# Minibinder design against a Haemophilus fimbrial-type adhesion domain-containing protein

Target sequence: MSSYLVLFTLLLASTTCSHASSTGTISFTGLVKDDGTCKVEIGSDDQLVVLPTVATNRLAVAGQTAGKTKFTIKLKECNAEDNGRAKIKFKNANATNGLLNNLTTTGAQHVSIQLINATSNQIMPLDGTTADSAKTANTGIQLGGKIIQPQFDYYAQYYATGSATAGEVTARAEFEISYP

Starting minibinder: QDPLVFILPIYQALGMAGDAAQRAYPLFKRFVRERLGYASPDALGASALREARSKEDLKRMAREVARRFRRFMAEQ

A model of the two together, with the target as the first chain:
């Protein structure tokens, strides 16, 4: 009977590990700068992506990632030519080494936000260069002569730039439609 | 400080994250504009950061906004 008490005490001691958490949000603003027919669909032009709260032990070493969260940019009113040509490029003045910096300076340290194309799994550049962004929607004419509009799927995730501390994580990115 | 640091506690007080938070955001933007009189959530957040006297005060303000938004949602 005494062995159960010792075992129970050891289990309680093992459950006291520190699980400090980081939480974050990303805001996206769409811009159209090139000559083309596509517009950003309502809800894609100004959206909020809320990443899950994660424990800092998931972000303890530079290069670790956590909290992968899908978001979508949908276009509308593309003509047939532009539907096939349109690409998304992200740009942000507050990025370092292809990572969105935490804009909340009193928040979590050593954590940034990374954007990934959800179709290709390639890291998205943030410097305004056009990456080859795979579309998830068919761009051809469909049943009834309707032109399918492009849709781009991405992930946002925490990226450790060192041993992350607990706190808020906020980031912002702008995107534009490009017609290479 | 980034105005988004005020928006996160509002969503936490609502118990909304992930997909639910993303779906609620268009309605939240309308609430901010029509009922609170701010042009955007960023404007609301900037105002809250200027007015708050402490982190605790900011959280209290966020809970009040969340309570009002919950009522607004119920009226829709």

All structures and binding outcomes here were predicted, with no experimental measurements behind them.

## Helices 1 and 2 on the target's strands

The first design made the binder replacements L4R and K29Y. L4 had rested on target S27, T170 and R172, while K29 had formed a salt bridge with target D46 and a hydrogen bond to its backbone. The takeaway was that predicted binding deteriorated sharply. No reliable complex emerged. Arginine may have been repelled by target R172, and tyrosine could not supply the charge that had paired with D46.

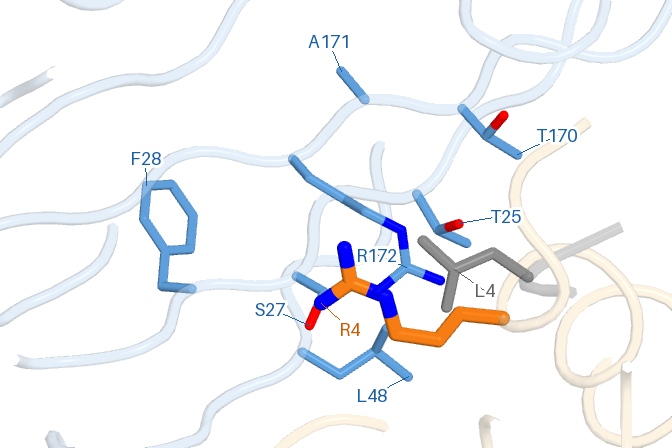
L4R on the baseline pose, with the old side chain gray, the new one orange and target residues, including S27, T170 and R172, blue. These views use one predicted model apiece and draw its polar contacts as dashes; only those that persist from model to model count as bonds in the text.

A21V and Q22F changed neighbors in helix 2. A21 had sat against target V50, and Q22 had only grazed target L48, V49, T69 and K70. The computed effect on binding was strongly unfavorable. The binder could not be placed with confidence, perhaps because the larger side chains crowded this face of the helix.

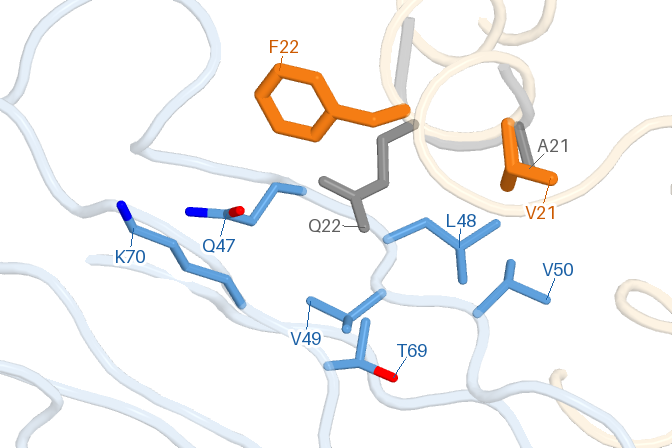
A21V and Q22F on the baseline pose, near target L48, V50 and K70.

Next came D2H and V5F. D2 had touched target L103, hydrogen-bonded to T170 and formed a salt bridge with R172; V5 had lain against target T104 and E168. Predicted affinity was greatly diminished versus the baseline, still the starting sequence. The pose was unresolved, leaving both the lost negative charge and the bulky phenylalanine as plausible causes.

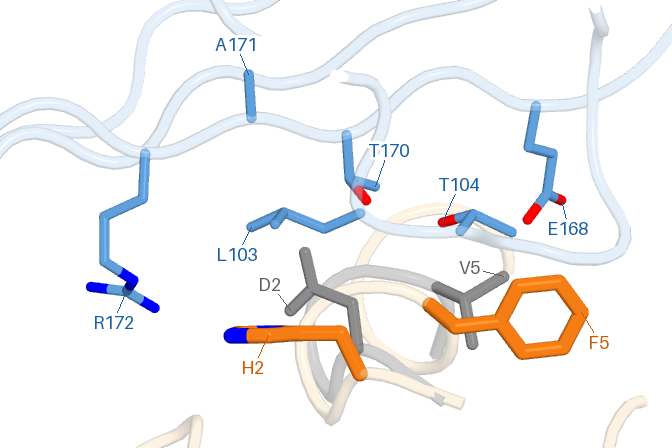
D2H and V5F beside target L103, T104, E168, T170 and R172.

## Around target D46, E168 and R172

Q12R and P41K added two positive charges. Q12, in helix 1, had brushed target T23, and P41, in helix 3, had made no lasting contact. The takeaway for this pair was a large improvement in predicted binding, and it became the baseline.

R12 formed a salt bridge with target E168. K41 formed another with target D46 and hydrogen-bonded to S27, although it also approached the like-charged R172. Binder L8 gained contact with target T170, and binder Y25 a hydrogen bond to target D46. Pairing with two acidic residues probably outweighed any repulsion.

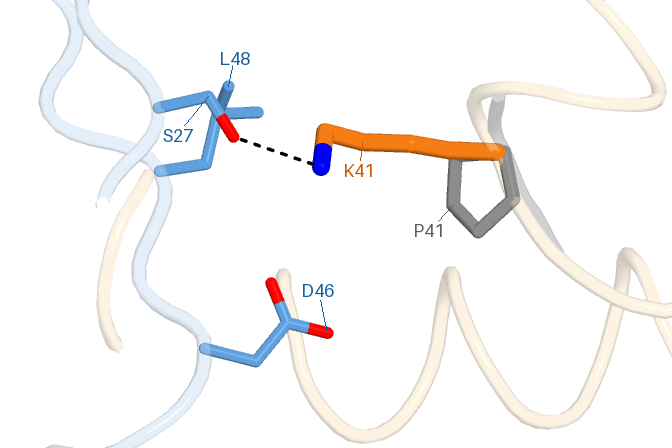
P41K near target S27, D46 and L48, with the old binder superposed on the new pose.

P26L and D42E were tried on this baseline. P26, in helix 2, had no regular target partner, whereas D42, in helix 3, had paired with target R172. The modelled effect on binding was very unfavorable, and no dependable pose was found. Glutamate kept the charge, so its extra length or a change in helix 2 on losing proline may have been responsible.

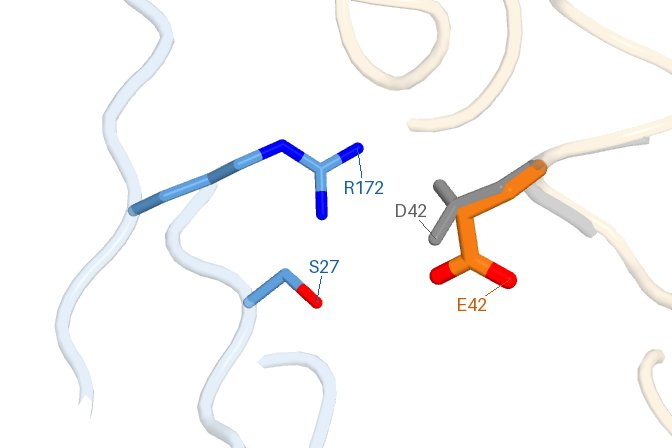
D42E on the baseline pose, with target S27 and R172.

D2F and L8Y introduced two aromatic rings. D2 had touched target L103 and paired with R172, and L8 had nestled among target T23, G24, T25, E168 and T170. Expected affinity fell far below the baseline. The binder had no convincing placement. As with D2H, the acid facing target R172 was gone, and tyrosine may also have been too large for the leucine's site.

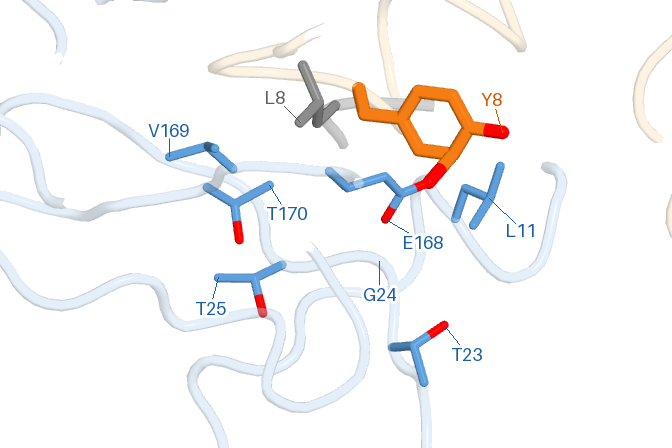
L8Y among target T23, G24, T25, E168 and T170.

L8S and Y25H shrank that same leucine along with the helix 2 tyrosine, which had lain along target D46, Q47 and L48 and hydrogen-bonded to D46. The takeaway was much poorer predicted binding. S8 made only a hydrogen bond to target E168. H25 kept target Q47 and L48 but lost D46, and binder K29 lost its salt bridge to D46 too. One new polar contact apparently could not offset these losses.

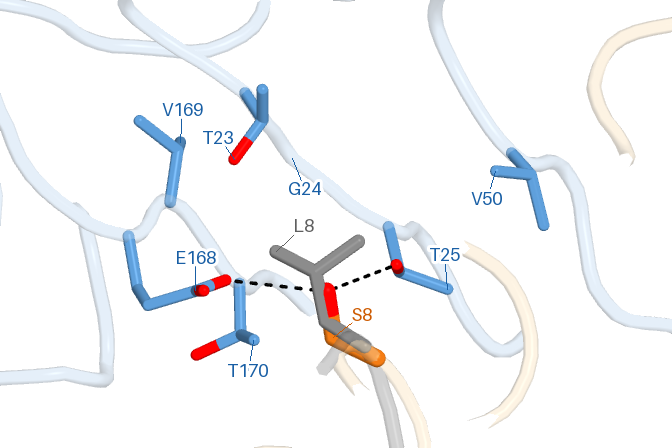
L8S with target T23, G24, T25 and E168.

A17L and K41I altered the loop alanine that had touched target V50 and the lysine that had engaged target S27 and D46. The predicted effect on binding was heavily unfavorable. The binder shifted, and neither new residue held a steady contact. Binder Q22 gained contacts with target V49 and V50, but binder D2, L8 and Y11 each lost packing. Crowding at the loop, the missing lysine charge or both could have caused the move.

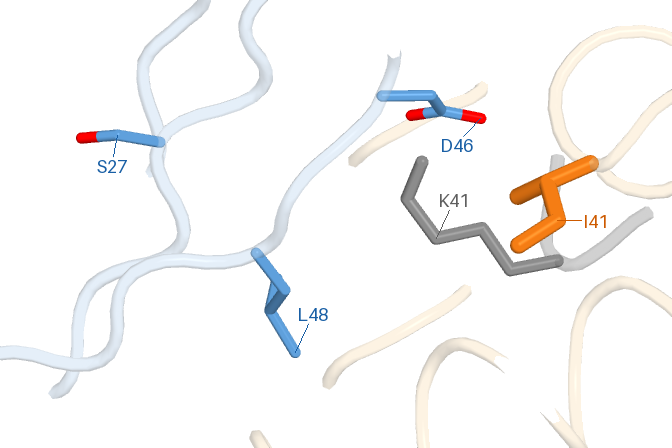
K41I beside target S27, D46 and L48.

K41P and S47A restored the original proline in place of that lysine and changed a helix 3 serine with no stable target contact. Computed affinity was diminished versus the baseline. Neither new residue engaged the target, and binder Y25 lost its hydrogen bond to target D46. New hydrogen bonds from binder Q1 and D2 to target T106 and T170, respectively, did not appear to compensate. This suggested that K41 contributed, although an effect of S47A could not be excluded.

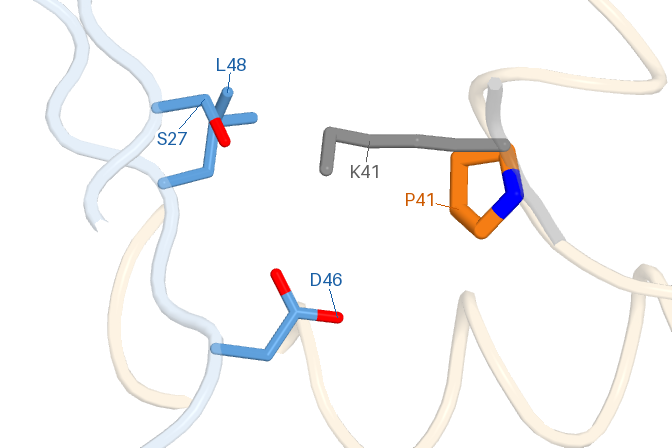
K41P beside target S27, D46 and L48.

## The L48–V50 patch and the neighboring strands

V5I and Y11F were conservative replacements in helix 1. V5 had touched target T104, and Y11 had covered target L48 and V50. The takeaway was that predicted binding improved, and both were carried into the baseline. I5 kept target T104 and also reached E168, while F11 kept the tyrosine's partners. The longer reach of isoleucine, or a less polar ring on a hydrophobic patch, could have explained the gain.

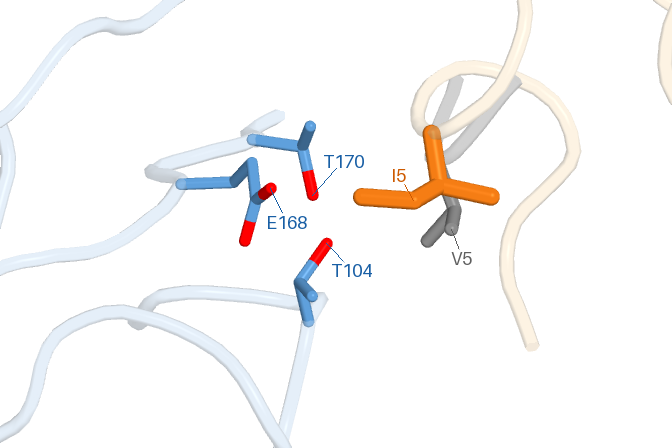
V5I with target T104, E168 and T170.

A17V and P26Q replaced the alanine against target V50 and a proline that had made no steady contact. The computed effect on binding was strongly unfavorable. V17 still touched target V50, and Q26 hydrogen-bonded to the backbone of target G43 and D46. However, binder I5 and I7 lost target E168 and L48, respectively, and binder Q22 traded its hydrogen bond to the target K70 backbone for one to Q47. The new polar contacts seemed worth less than those they displaced.

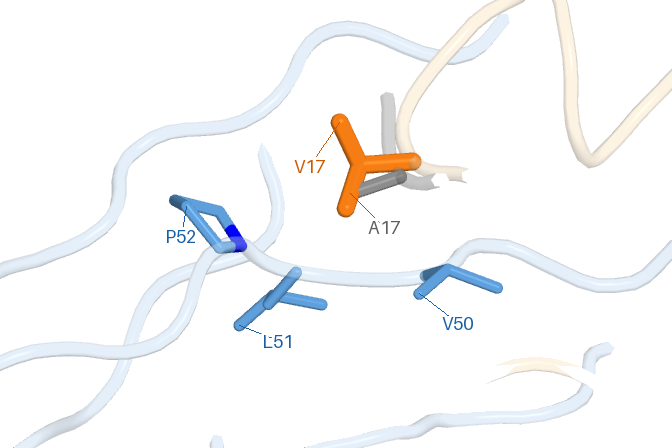
A17V near target V50, L51 and P52.

D2E and D42Q changed both aspartates that had formed salt bridges with target R172. Predicted affinity dropped far below the baseline. E2 kept its salt bridge and its contact with target L103, but Q42 merely skimmed target S27. The pose moved, and binder L4 came away from target R172. That arginine may have been best held by two short acidic side chains.

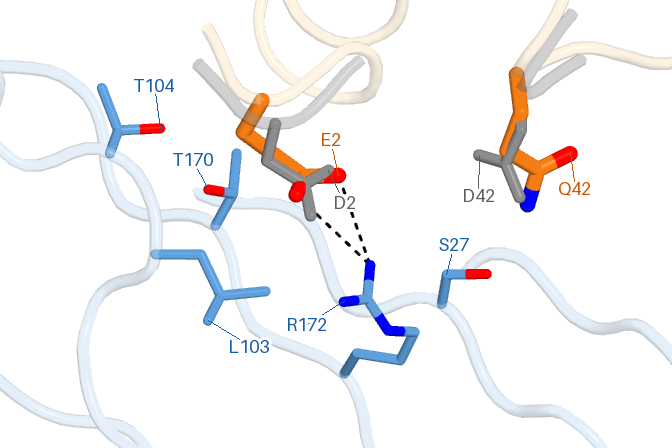
D2E and D42Q around target S27, L103 and R172.

L4K and I7K put lysines into helix 1, where L4 had contacted target T25, S27, T170 and R172, and I7 had leaned on target L48. The takeaway was a severe deterioration in modelled binding. No trustworthy pose remained. Burying charges was probably costly, and, as with L4R, one of them would have been near target R172.

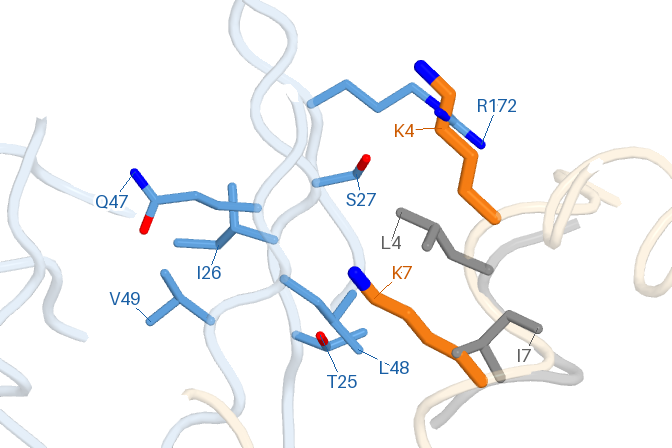
L4K and I7K on the baseline pose, near target T25, S27, L48 and R172.

L8F and M16V followed. L8 had fitted against target T23, G24, T25 and E168, while M16, in the loop, had only glanced off target V50. The expected effect on binding was very unfavorable. F8 lost target T25, binder I5 lost target E168, and V16 remained marginal. These modest changes did not fully explain so large a drop, though a poorly fitting ring would also agree with the L8Y design.

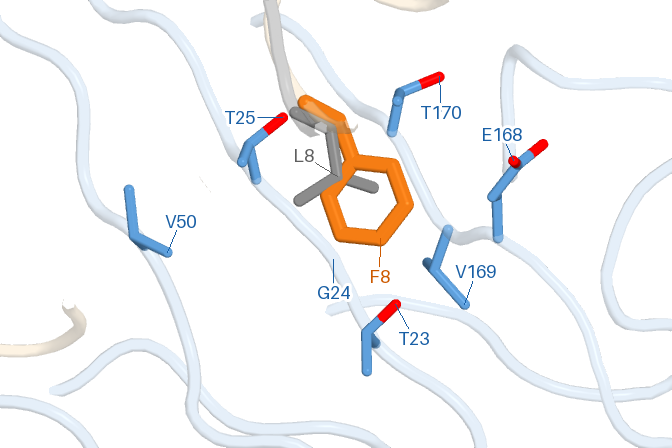
L8F among target T23, G24, T25 and E168.

## The first connecting loop and helix 2

A17V and Q22L replaced the alanine on target V50 and the glutamine that had hydrogen-bonded to the backbone of target K70. Modelled affinity was much diminished versus the baseline. In a shifted pose, L22 met target V50 and V17 no longer did. Binder K29 gained packing with target D46, and binder D42 a hydrogen bond to target T29, but binder L4 and I5 lost contacts. Exchanging a polar tether for a hydrophobic side chain may have drawn helix 1 out of position.

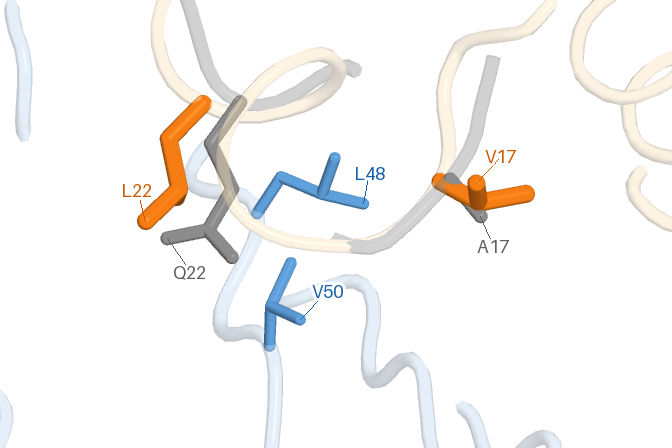
A17V and Q22L near target L48 and V50, with the old binder superposed on the new pose.

A17L and Y25F enlarged the residue on target V50 and removed the hydroxyl from the tyrosine bonded to target D46. The predicted effect on binding was strongly unfavorable, and the complex could not be modelled reliably. The missing hydrogen bond may have mattered, but every design with a larger residue 17 had fared badly, so Y25F could not be singled out.

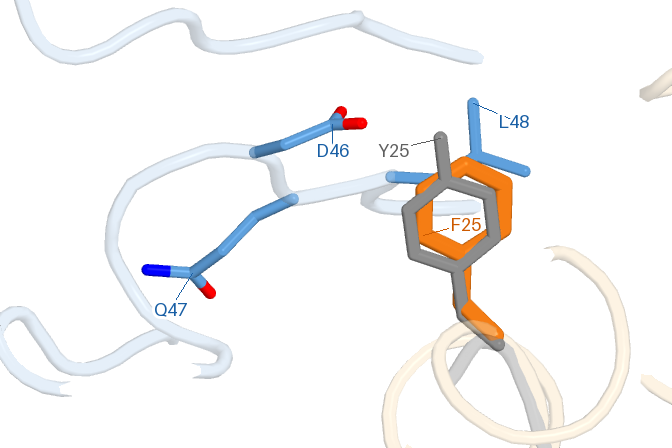
Y25F on the baseline pose, against target D46, Q47 and L48.

R12T and Y25R came next. R12 by then rested on target T23 without its earlier salt bridge, and Y25 still spanned target D46, Q47 and L48. The takeaway was far weaker predicted binding. No clear pose resulted. Arginine could in principle have paired with target D46, but probably made a poor substitute for the ring's packing, and threonine may have been too short to reach target T23.

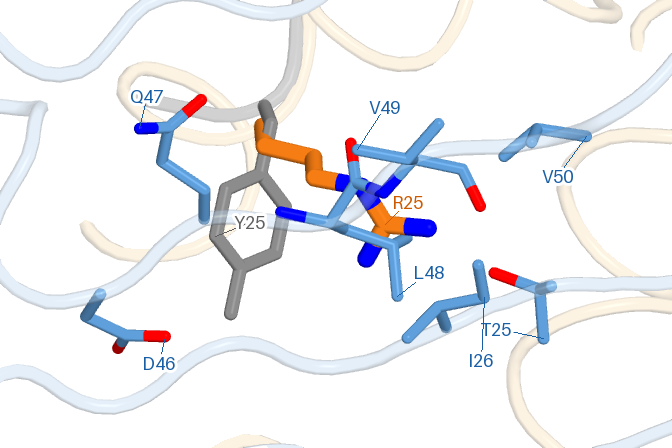
Y25R on the baseline pose, near target D46, Q47, L48 and V50.

## The rim near target E168 and T106

P9Y and K55F placed aromatic residues at the periphery. P9, in helix 1, had made no consistent contact, and K55, in helix 4, had scarcely reached target T106. Predicted affinity improved over the baseline, and both replacements were kept. Y9 lay against target E168 and hydrogen-bonded to it, F55 stayed marginal, and binder I5 lost target T104. The tyrosine's contacts, perhaps with a more regular helix, offered the likelier explanation, although neither replacement was tested alone.

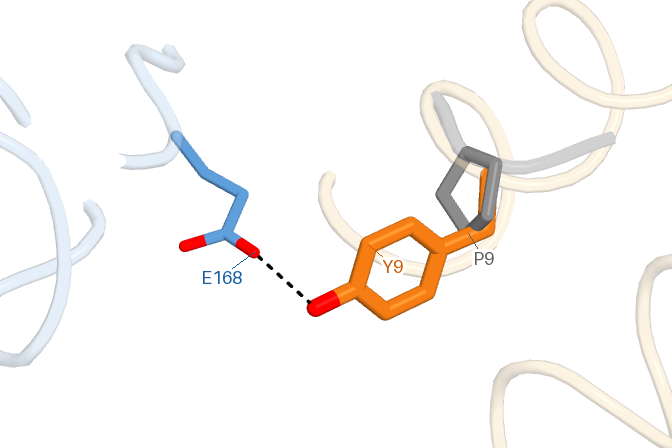
P9Y beside target E168.

## The whole interface

The best design carried V5I, P9Y, Y11F, Q12R, P41K and K55F. It had a confidently modelled interface and was predicted to bind far better than the starting minibinder.

Final sequence: QDPLIFILYIFRALGMAGDAAQRAYPLFKRFVRERLGYASKDALGASALREARSFEDLKRMAREVARRFRRFMAEQ

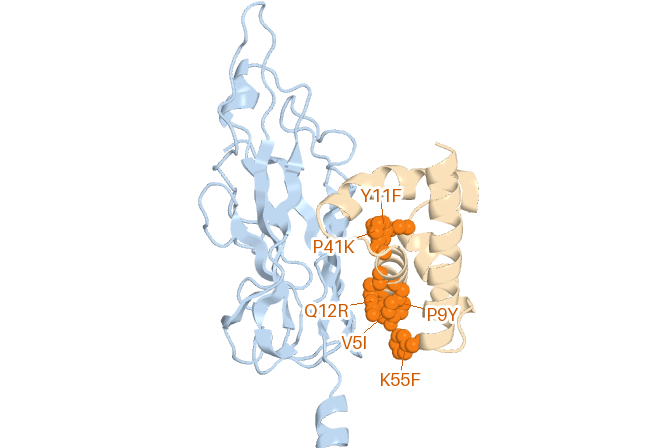
The final complex, with the target pale blue, the binder pale orange and the side chains that differ from the start as orange spheres.

The predictions favored a hydrophobic face on binder helix 1: leucines at 4 and 8 on the target strands bearing T25 and T170, isoleucine at 5 against target E168, and I7 and F11 on the target's L48–V50 patch. Small residues at binder positions 17 and 21 suited the close approach to target V50.

Around that core, they favored complementary polar groups. Binder D2 and D42 supplied acids for target R172, while binder Y25, K29 and K41 offered a hydroxyl and two positive charges to target D46. Binder Q22 bonded to the target K70 backbone, Y9 engaged target E168, and the long R12 side chain reached target T23.

The predictions disfavored designs that put positive charge at binder positions 4 or 7, replaced L8 with serine or an aromatic ring, enlarged A17 or A21, made Q22 hydrophobic, or replaced D2, Y25, P26, K29, K41 or D42. Because replacements came in pairs, these preferences remained inferences. The predicted gains came from designs that preserved the core's chemistry and added contacts at its edges.